Designing a minibinder for a Streptomyces pyridoxamine 5'-phosphate oxidase family protein

The target belongs to the pyridoxamine 5'-phosphate oxidase family, and the chain shown may be one domain of the protein.

Target sequence: MALTREERETFLKEPHIAAFAVDAGAGRAPLTVPIWYQYEPDGTVWILIQADSRKNQLLSAAGRFSLMVDRLEPTIRYVSVEGPVLDTTPATREQLHEISARYLPADKVDGYVDFSWKEHGSQVIVRMRPERWLSSDLGTV

Starting design: SEARSRMKQLIRLLKIFDDEDSREARRELRSVLKEYERNPGDSADRKRIRDALYEAYVAIQDFQNKV

Predicted structure:
Amino acid sequence: MALTREERETFLKEPHIAAFAVDAGAGRAPLTVPIWYQYEPDGTVWILIQADSRKNQLLSAAGRFSLMVDRLEPTIRYVSVEGPVLDTTPATREQLHEISARYLPADKVDGYVDFSWKEHGSQVIVRMRPERWLSSDLGTV
Amino acid sequence: SEARSRMKQLIRLLKIFDDEDSREARRELRSVLKEYERNPGDSADRKRIRDALYEAYVAIQDFQNKV
């Protein structure tokens, strides 16, 4: 059964692992990987990726991407969003901290942020505004 | 519980990856989940759960960093 607007937005605010997908062109299937994401109060989503990654190259060419999140308990549920890239900006250490704190245990965040900031090279924030939503709650198994 | 559900989802997701760090993270999570289900609420296991979750989340980010 489709989710209400409030239900799908609330679900996206929770720190699920998303399935990221972007068009890969050239007769290839979309590049699909799991990813961390943030959903902002203003309704935008963003991801943090390495500036020289294949994902970023494909995002620059396609200009849009999708995310799908799900859960298995208490009921099976998914939310999928897609839309255009709004901007790509250099990541700040504060943004790395924000998304790391969303997923990682609190006592591990500072150590991970120090490591990632030092070792992962130049990173960017890619923002998208969801234009299309798919959602369903499939009940219990 | 939310922790149990999260561990189960991460265990399934880590099957996709073929690198040694992901296999180790998956194996540790499976061991931690088994112990959690046997002794829920044991405070001595909380550090092990946090460490296992940390490794799983980092392995996921490491995978996407390669592409």

The 67-residue binder meets the target mainly through its first and third helices. Helix 1 lies along the target's R71 to E73 and reaches its I17. Helix 3 runs from the target's L104, P105, K108 and Y112, past its W36 and P34, to its V33, where the binder's last residue hydrogen-bonds backbone to backbone with target R54 and K55.

All structures here are computed, and each mutation's effect is inferred from a modelled interface, not measured. Mutations always refer to the binder. Each variant is built on the working design, the best so far, and compared with it.

Variant 1. What do R4Y and L13F in helix 1 do alongside Y57R in helix 3? Result: They are predicted to weaken binding, and the binder has no reliable placement. R4 had a salt bridge to target E73, L13 touched target I17, and Y57 lay against target I17, W36 and Y103. Arginine may suit that largely nonpolar patch poorly, though no mutation is isolated.

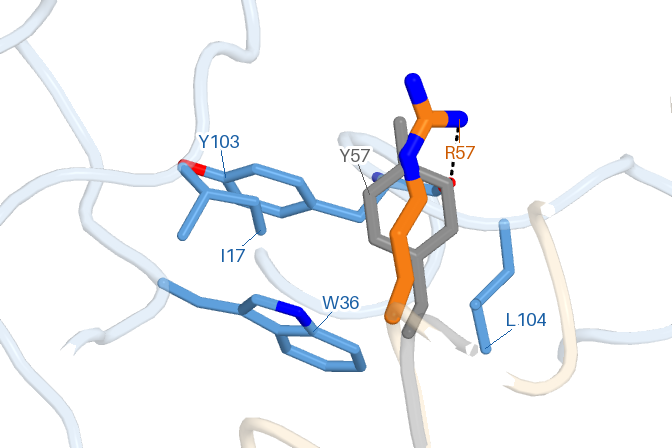
Y57R near target I17, W36, Y103 and L104, with the old side chain gray, the new one orange and target residues blue. These views use one predicted model apiece and draw its polar contacts as dashes; the text counts only contacts that most of the models share.

Variant 2. How do L10V, D51Q and V58A fare? Result: Predicted binding is much weaker, and the model cannot settle on a position. L10 only grazed target I17, but D51 paired with target K108, and V58 rested against target L104 and Y112. Losing the charge or the nonpolar bulk could each be costly.

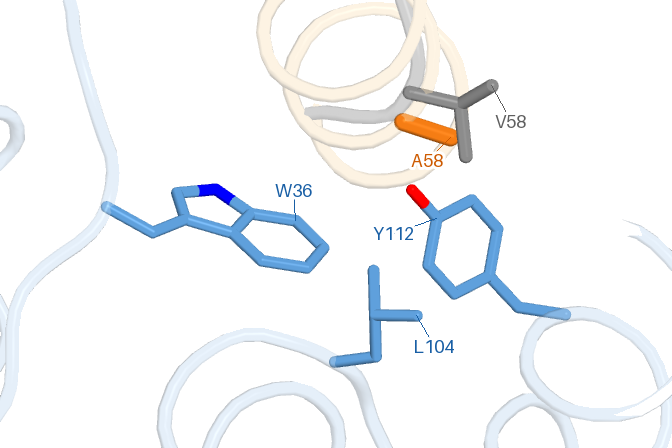
V58A beside target W36, L104 and Y112.

Variant 3. What about S1A, R4W, R50Q and V58I? Result: Predicted binding is about unchanged, so the starting design stays. Positions 4 and 50 give up their salt bridges to target E73 and D107, while A1 makes no lasting contact. I58 still meets target Y112. Neither bridge seems indispensable, unless another change compensates.

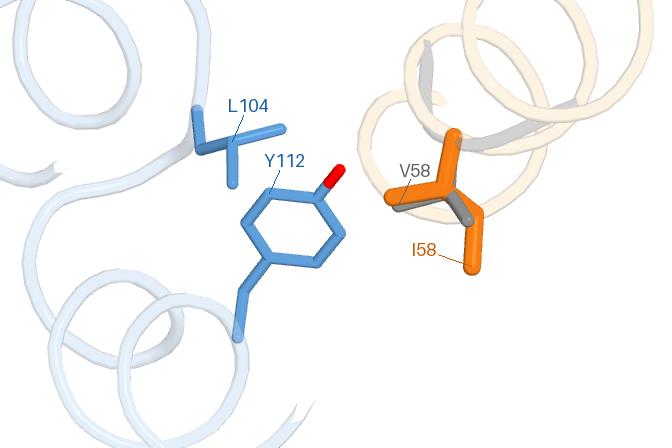
V58I with target L104 and Y112.

Variant 4. Do R12E, L13Y, Y54I and D62E help? Result: The set is predicted to weaken binding. Y13 adds contact with target P34, and E62 hydrogen-bonds to target Y112 and H120. However, I54 loses the old ring's contact with target L104, E12 loses a faint touch on target L72, and binder K8 and D51 lose their salt bridges. New hydrogen bonds do not guarantee a better design.

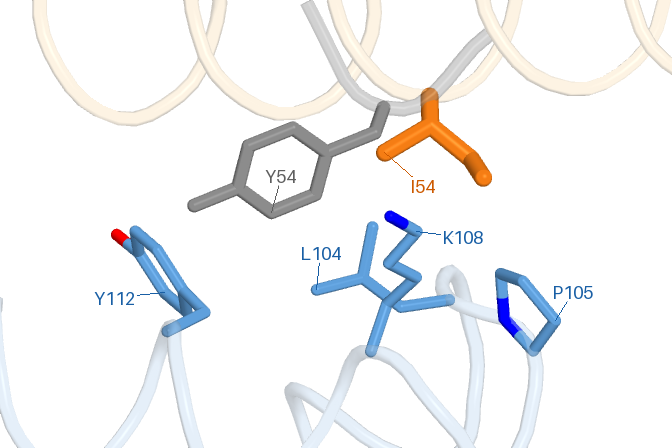
Y54I among target L104, P105, K108 and Y112.

Variant 5. What happens with Y54F, Q64S, N65D and V67F, toward the binder's C-terminus? Result: They are predicted to strengthen binding, and this becomes the working design. F54 keeps the tyrosine's partners and adds target Y112. S64 trades glutamine's side-chain contacts for a hydrogen bond to the backbone of target P34, which a short polar group may suit. D65 stays against target Q50, and F67 against target V33. The credit belongs to the group.

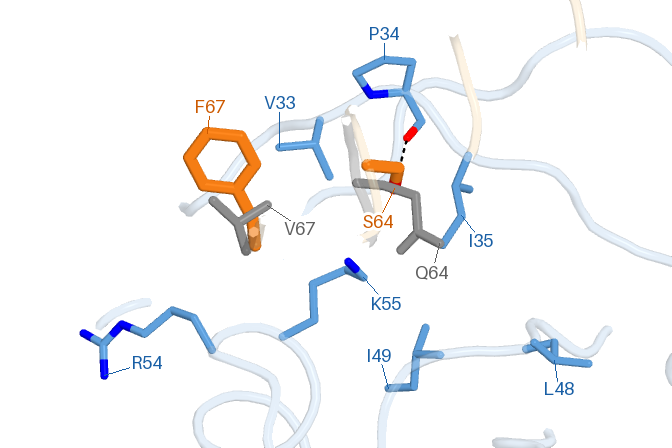
Q64S and V67F with target V33, P34, I35, L48, I49, R54 and K55.

Variant 6. Where do K8R, R50K, Q61L and F63Y lead? Result: Predicted binding weakens sharply. R8 and Y63 keep their predecessors' partners, target E73 and P34. K50 loses the bridge to target D107. L61 gains contact with target Y112 but cannot make glutamine's hydrogen bond to the backbone of target W36, and binder Y57 also loses its bond to that residue. Leucine may be too nonpolar for this spot.

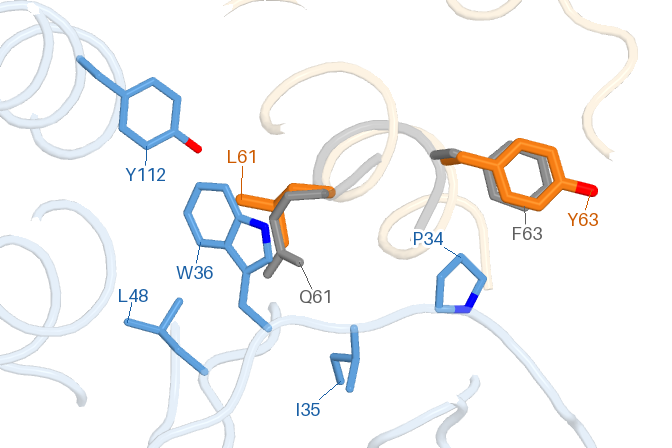
Q61L and F63Y near target P34, I35, W36, L48 and Y112.

Variant 7. What does V58A do alone? Result: It is predicted to weaken binding greatly. Alanine still touches target Y112, but binder Y57 and F63 lose contact with target W36 and P34, and K8 loses its salt bridge. Valine's two extra methyl groups probably help seat helix 3, which may also account for part of variant 2's loss.

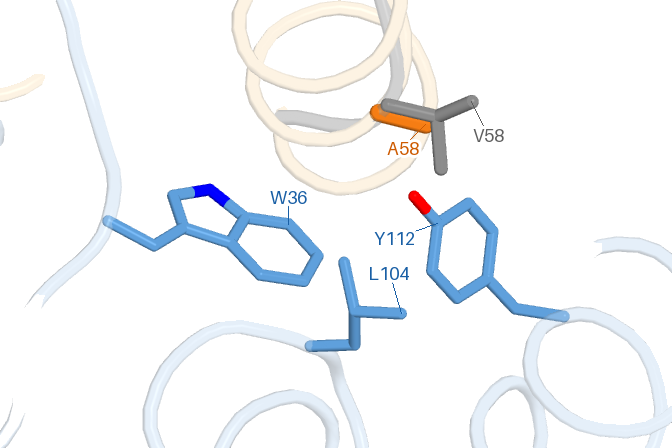
V58A next to target W36, L104 and Y112.

Variant 8. How does the binder take I60V, S64V and F67W? Result: A large loss of binding is predicted, with no dependable arrangement of the complex. I60 had covered target I17 and P34, and valine is shorter. V64 lacks the hydroxyl for bonding to the target backbone, and tryptophan may crowd target V33.

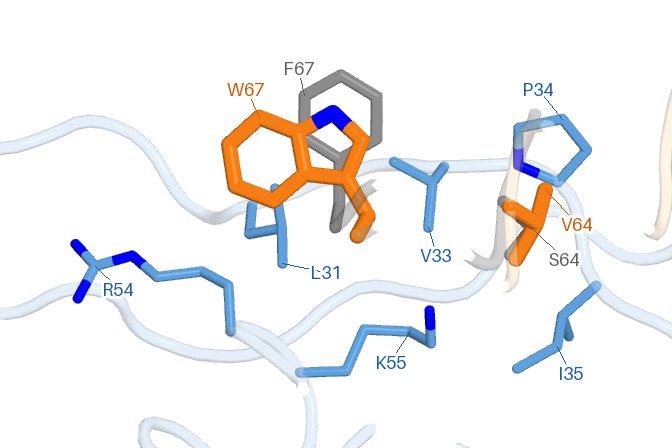
F67W and S64V with target L31, V33, P34, I35, R54 and K55.

Variant 9. What does Q61K alone do in helix 3? Result: It is predicted to strengthen binding and is carried forward. Lysine stays against target W36 but drops glutamine's hydrogen bond, and binder R4 loses its salt bridge. A long, positively charged side chain can lie well against an aromatic ring, but the contacts do not explain the gain.

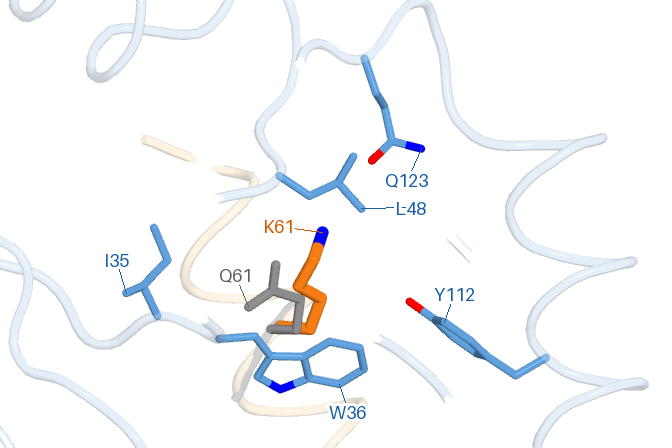
Q61K among target I35, W36, L48, Y112 and Q123.

Variant 10. How do K8R and F63Y fare as a pair? Result: Predicted binding strengthens, and both join the working design. Where K8 now only brushed target E73, R8 forms a salt bridge, perhaps helped by its broader charged group. Y63 keeps a ring against target P34. This turns suspicion in variant 6 toward the other two mutations, although the background has changed.

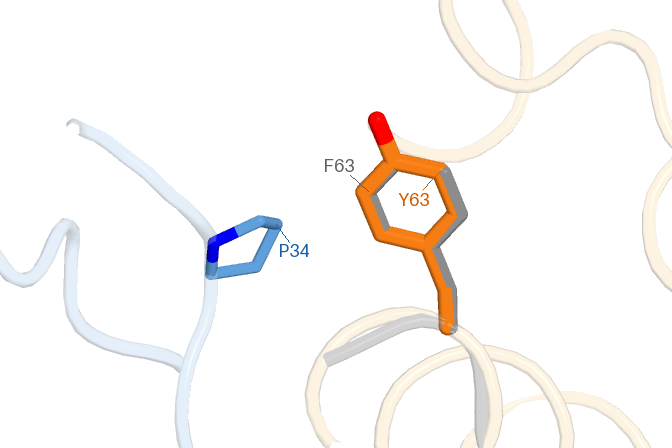
F63Y against target P34.

Variant 11. What follows from R4H, F54L, K61E and F67L? Result: Binding is predicted to be far weaker, and the binder's position becomes uncertain. The rings that met target L104, Y112 and V33 are gone, the charge beside target W36 is reversed, and the arginine facing target E73 is lost. Any of these could contribute.

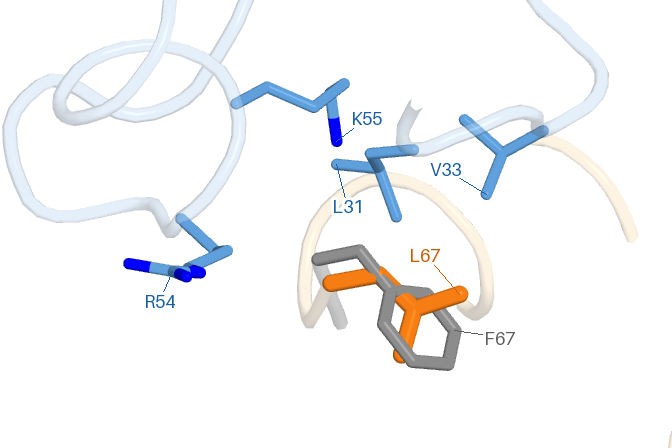
F67L near target L31, V33, R54 and K55.

Variant 12. What is the effect of S5R with K61N? Result: The pair is predicted to weaken binding. R5 touches target E73 without serine's hydrogen bond, and binder R12 loses a salt bridge to target D70. N61 stays by target W36 and adds a hydrogen bond to target Y112, yet may lack lysine's useful length or charge.

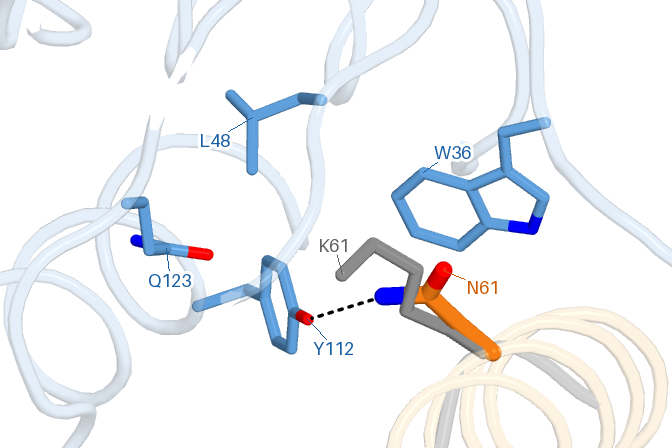
K61N with target W36, L48, Y112 and Q123.

Variant 13. And D65S with F67Q, at the binder's tail? Result: Predicted binding drops steeply, and no trustworthy complex emerges. D65 had touched target Q50. Glutamine could in principle keep F67's backbone bonds, but it is probably a poorer partner for nonpolar target V33.

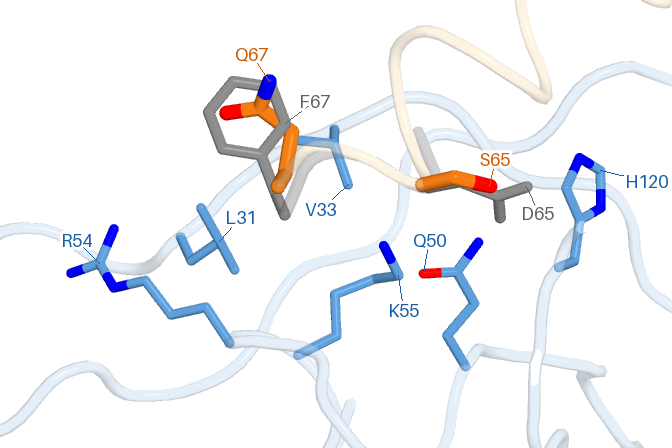
F67Q and D65S near target L31, V33, Q50, R54, K55 and H120.

Variant 14. How do R4H and I60W compare? Result: They are predicted to weaken binding severely, leaving the binder without a clear placement. R4 had paired with target E73, and I60 sat against target I17. Since variant 3 tolerates losing R4, the bulky tryptophan is the likelier cause.

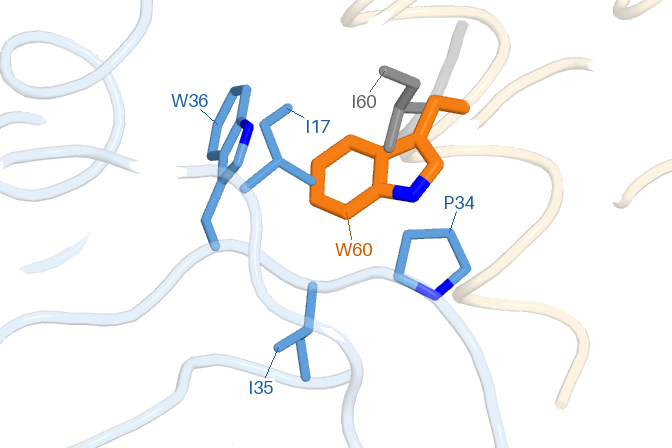
I60W beside target I17, P34, I35 and W36.

Variant 15. What comes of L13A, F17V, F54M and I60K? Result: Much weaker binding is predicted, and the model cannot place the binder with confidence. Binder L13, F17 and I60 had covered target I17 and P34, so shrinking two and charging the third plausibly spoils that nonpolar cluster. M54 also gives up the ring beside target L104 and Y112.

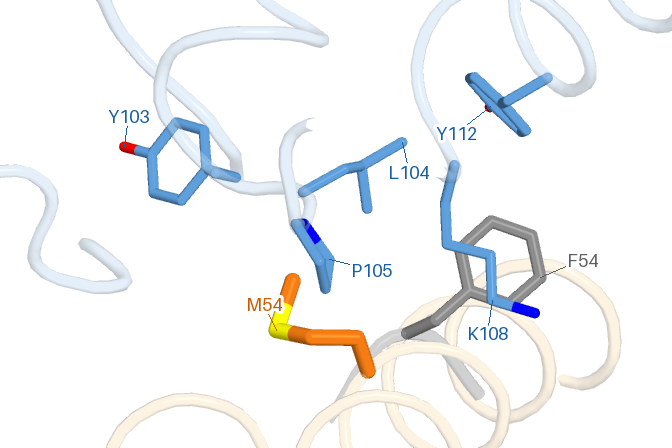
F54M with target Y103, L104, P105, K108 and Y112, the variant overlaid on the earlier design's pose.

Variant 16. What do K61T, Y63H and F67Y change? Result: They are predicted to weaken binding markedly. The smaller H63 ring hardly reaches target P34, and binder R12 loses its bridge to target D70. T61 and Y67 keep the earlier contacts with target W36 and V33, so the contacts only partly explain the fall.

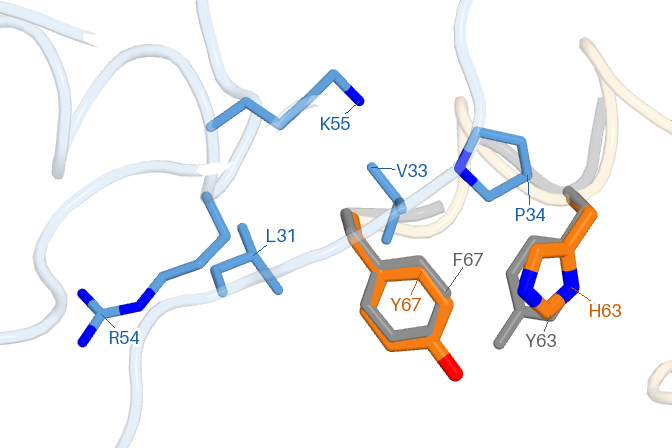
F67Y and Y63H with target L31, V33, P34, R54 and K55.

Variant 17. What about R8P, R50K and Y57F? Result: Predicted binding is again far weaker. P8 loses the bridge to target E73, and binder Q9 loses its hydrogen bond to the backbone of target D70, perhaps because proline distorts helix 1. K50 keeps the bridge to target D107, and F57 retains all of tyrosine's contacts.

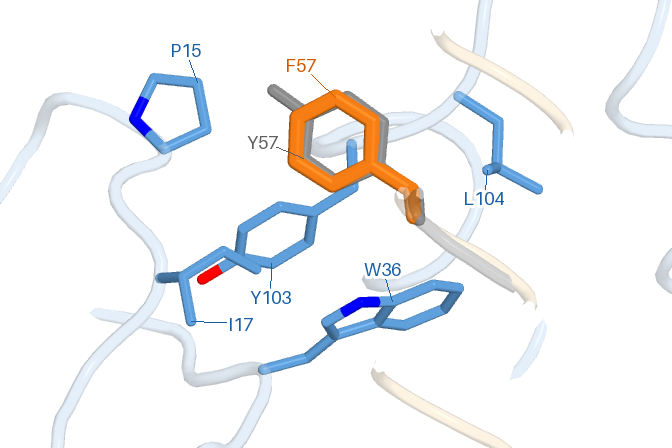
Y57F among target P15, I17, W36, Y103 and L104.

Variant 18. How do R4M, I60F and K61N fare? Result: A large weakening is predicted, with the complex poorly defined. The charges facing target E73 and W36 at positions 4 and 61 are removed. As in variant 14, a ring replaces isoleucine beside target I17, where space may be tight.

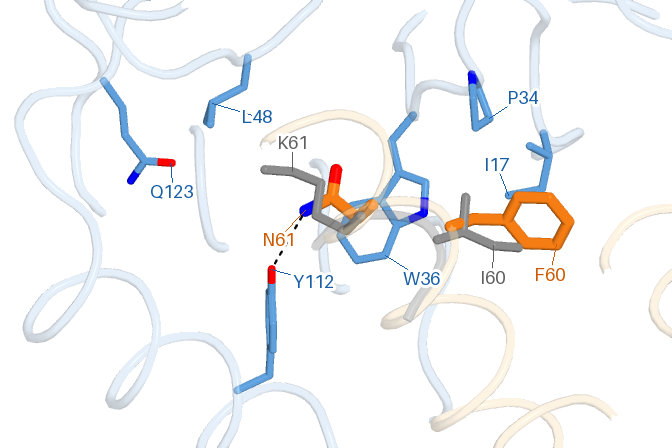
K61N and I60F with target I17, P34, W36, L48, Y112 and Q123.

Variant 19. What happens with S5R, F17L and R50K? Result: They are predicted to strengthen binding and are kept. R5 touches target E73 in place of serine's hydrogen bond, L17 takes over the contact with target P34, and K50 stays on target P105. The salt bridges to target D107 and D70 disappear, so the contacts do not explain the gain. S5R and R50K both appeared in losing variants, showing how one mutation's companions can obscure its effect.

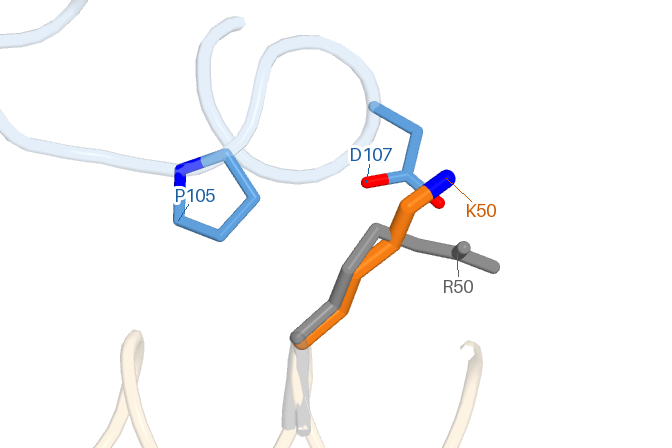
R50K beside target P105 and D107.

Variant 19 is the best design overall, combining the mutations of variants 5, 9, 10 and 19. Its interface is modelled with confidence, and it is predicted to bind far more strongly than the starting design.

Final design: SEARRRMRQLIRLLKILDDEDSREARRELRSVLKEYERNPGDSADRKRIKDALFEAYVAIKDYSDKF

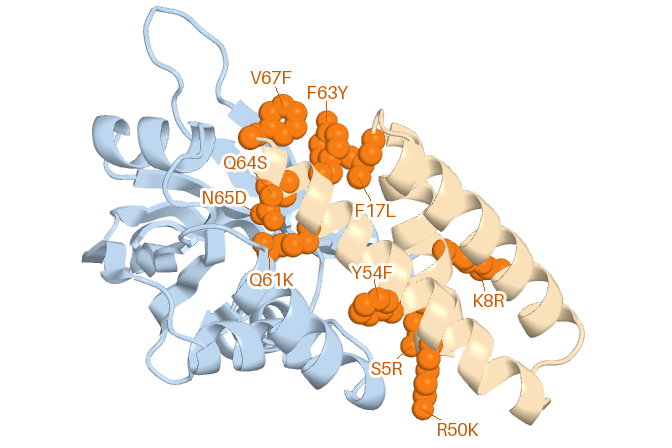
The whole final complex, with the target pale blue, the binder pale orange and side chains that differ from the start as orange spheres.

What does this target want? The predictions favor a largely nonpolar face on helix 3: aromatic rings at binder positions 54 and 57 against the target's L104, Y112 and W36, a branched side chain at 58, and isoleucine at 60. Binder L13, L17 and Y63 help cover the target's I17 and P34. At the tail, the favored combination has serine at 64 bonding to the target backbone and phenylalanine at 67 against target V33. The preferred charges include lysine at 61 beside target W36, arginine at 8 facing target E73, and the original aspartate at 51 facing target K108.

The predictions most directly disfavor alanine at 58. They also argue against resizing or charging position 60, removing the ring at 54, replacing F67 or K61, and putting proline in helix 1. Only V58A and Q61K were tested alone, so the other preferences rest on combinations.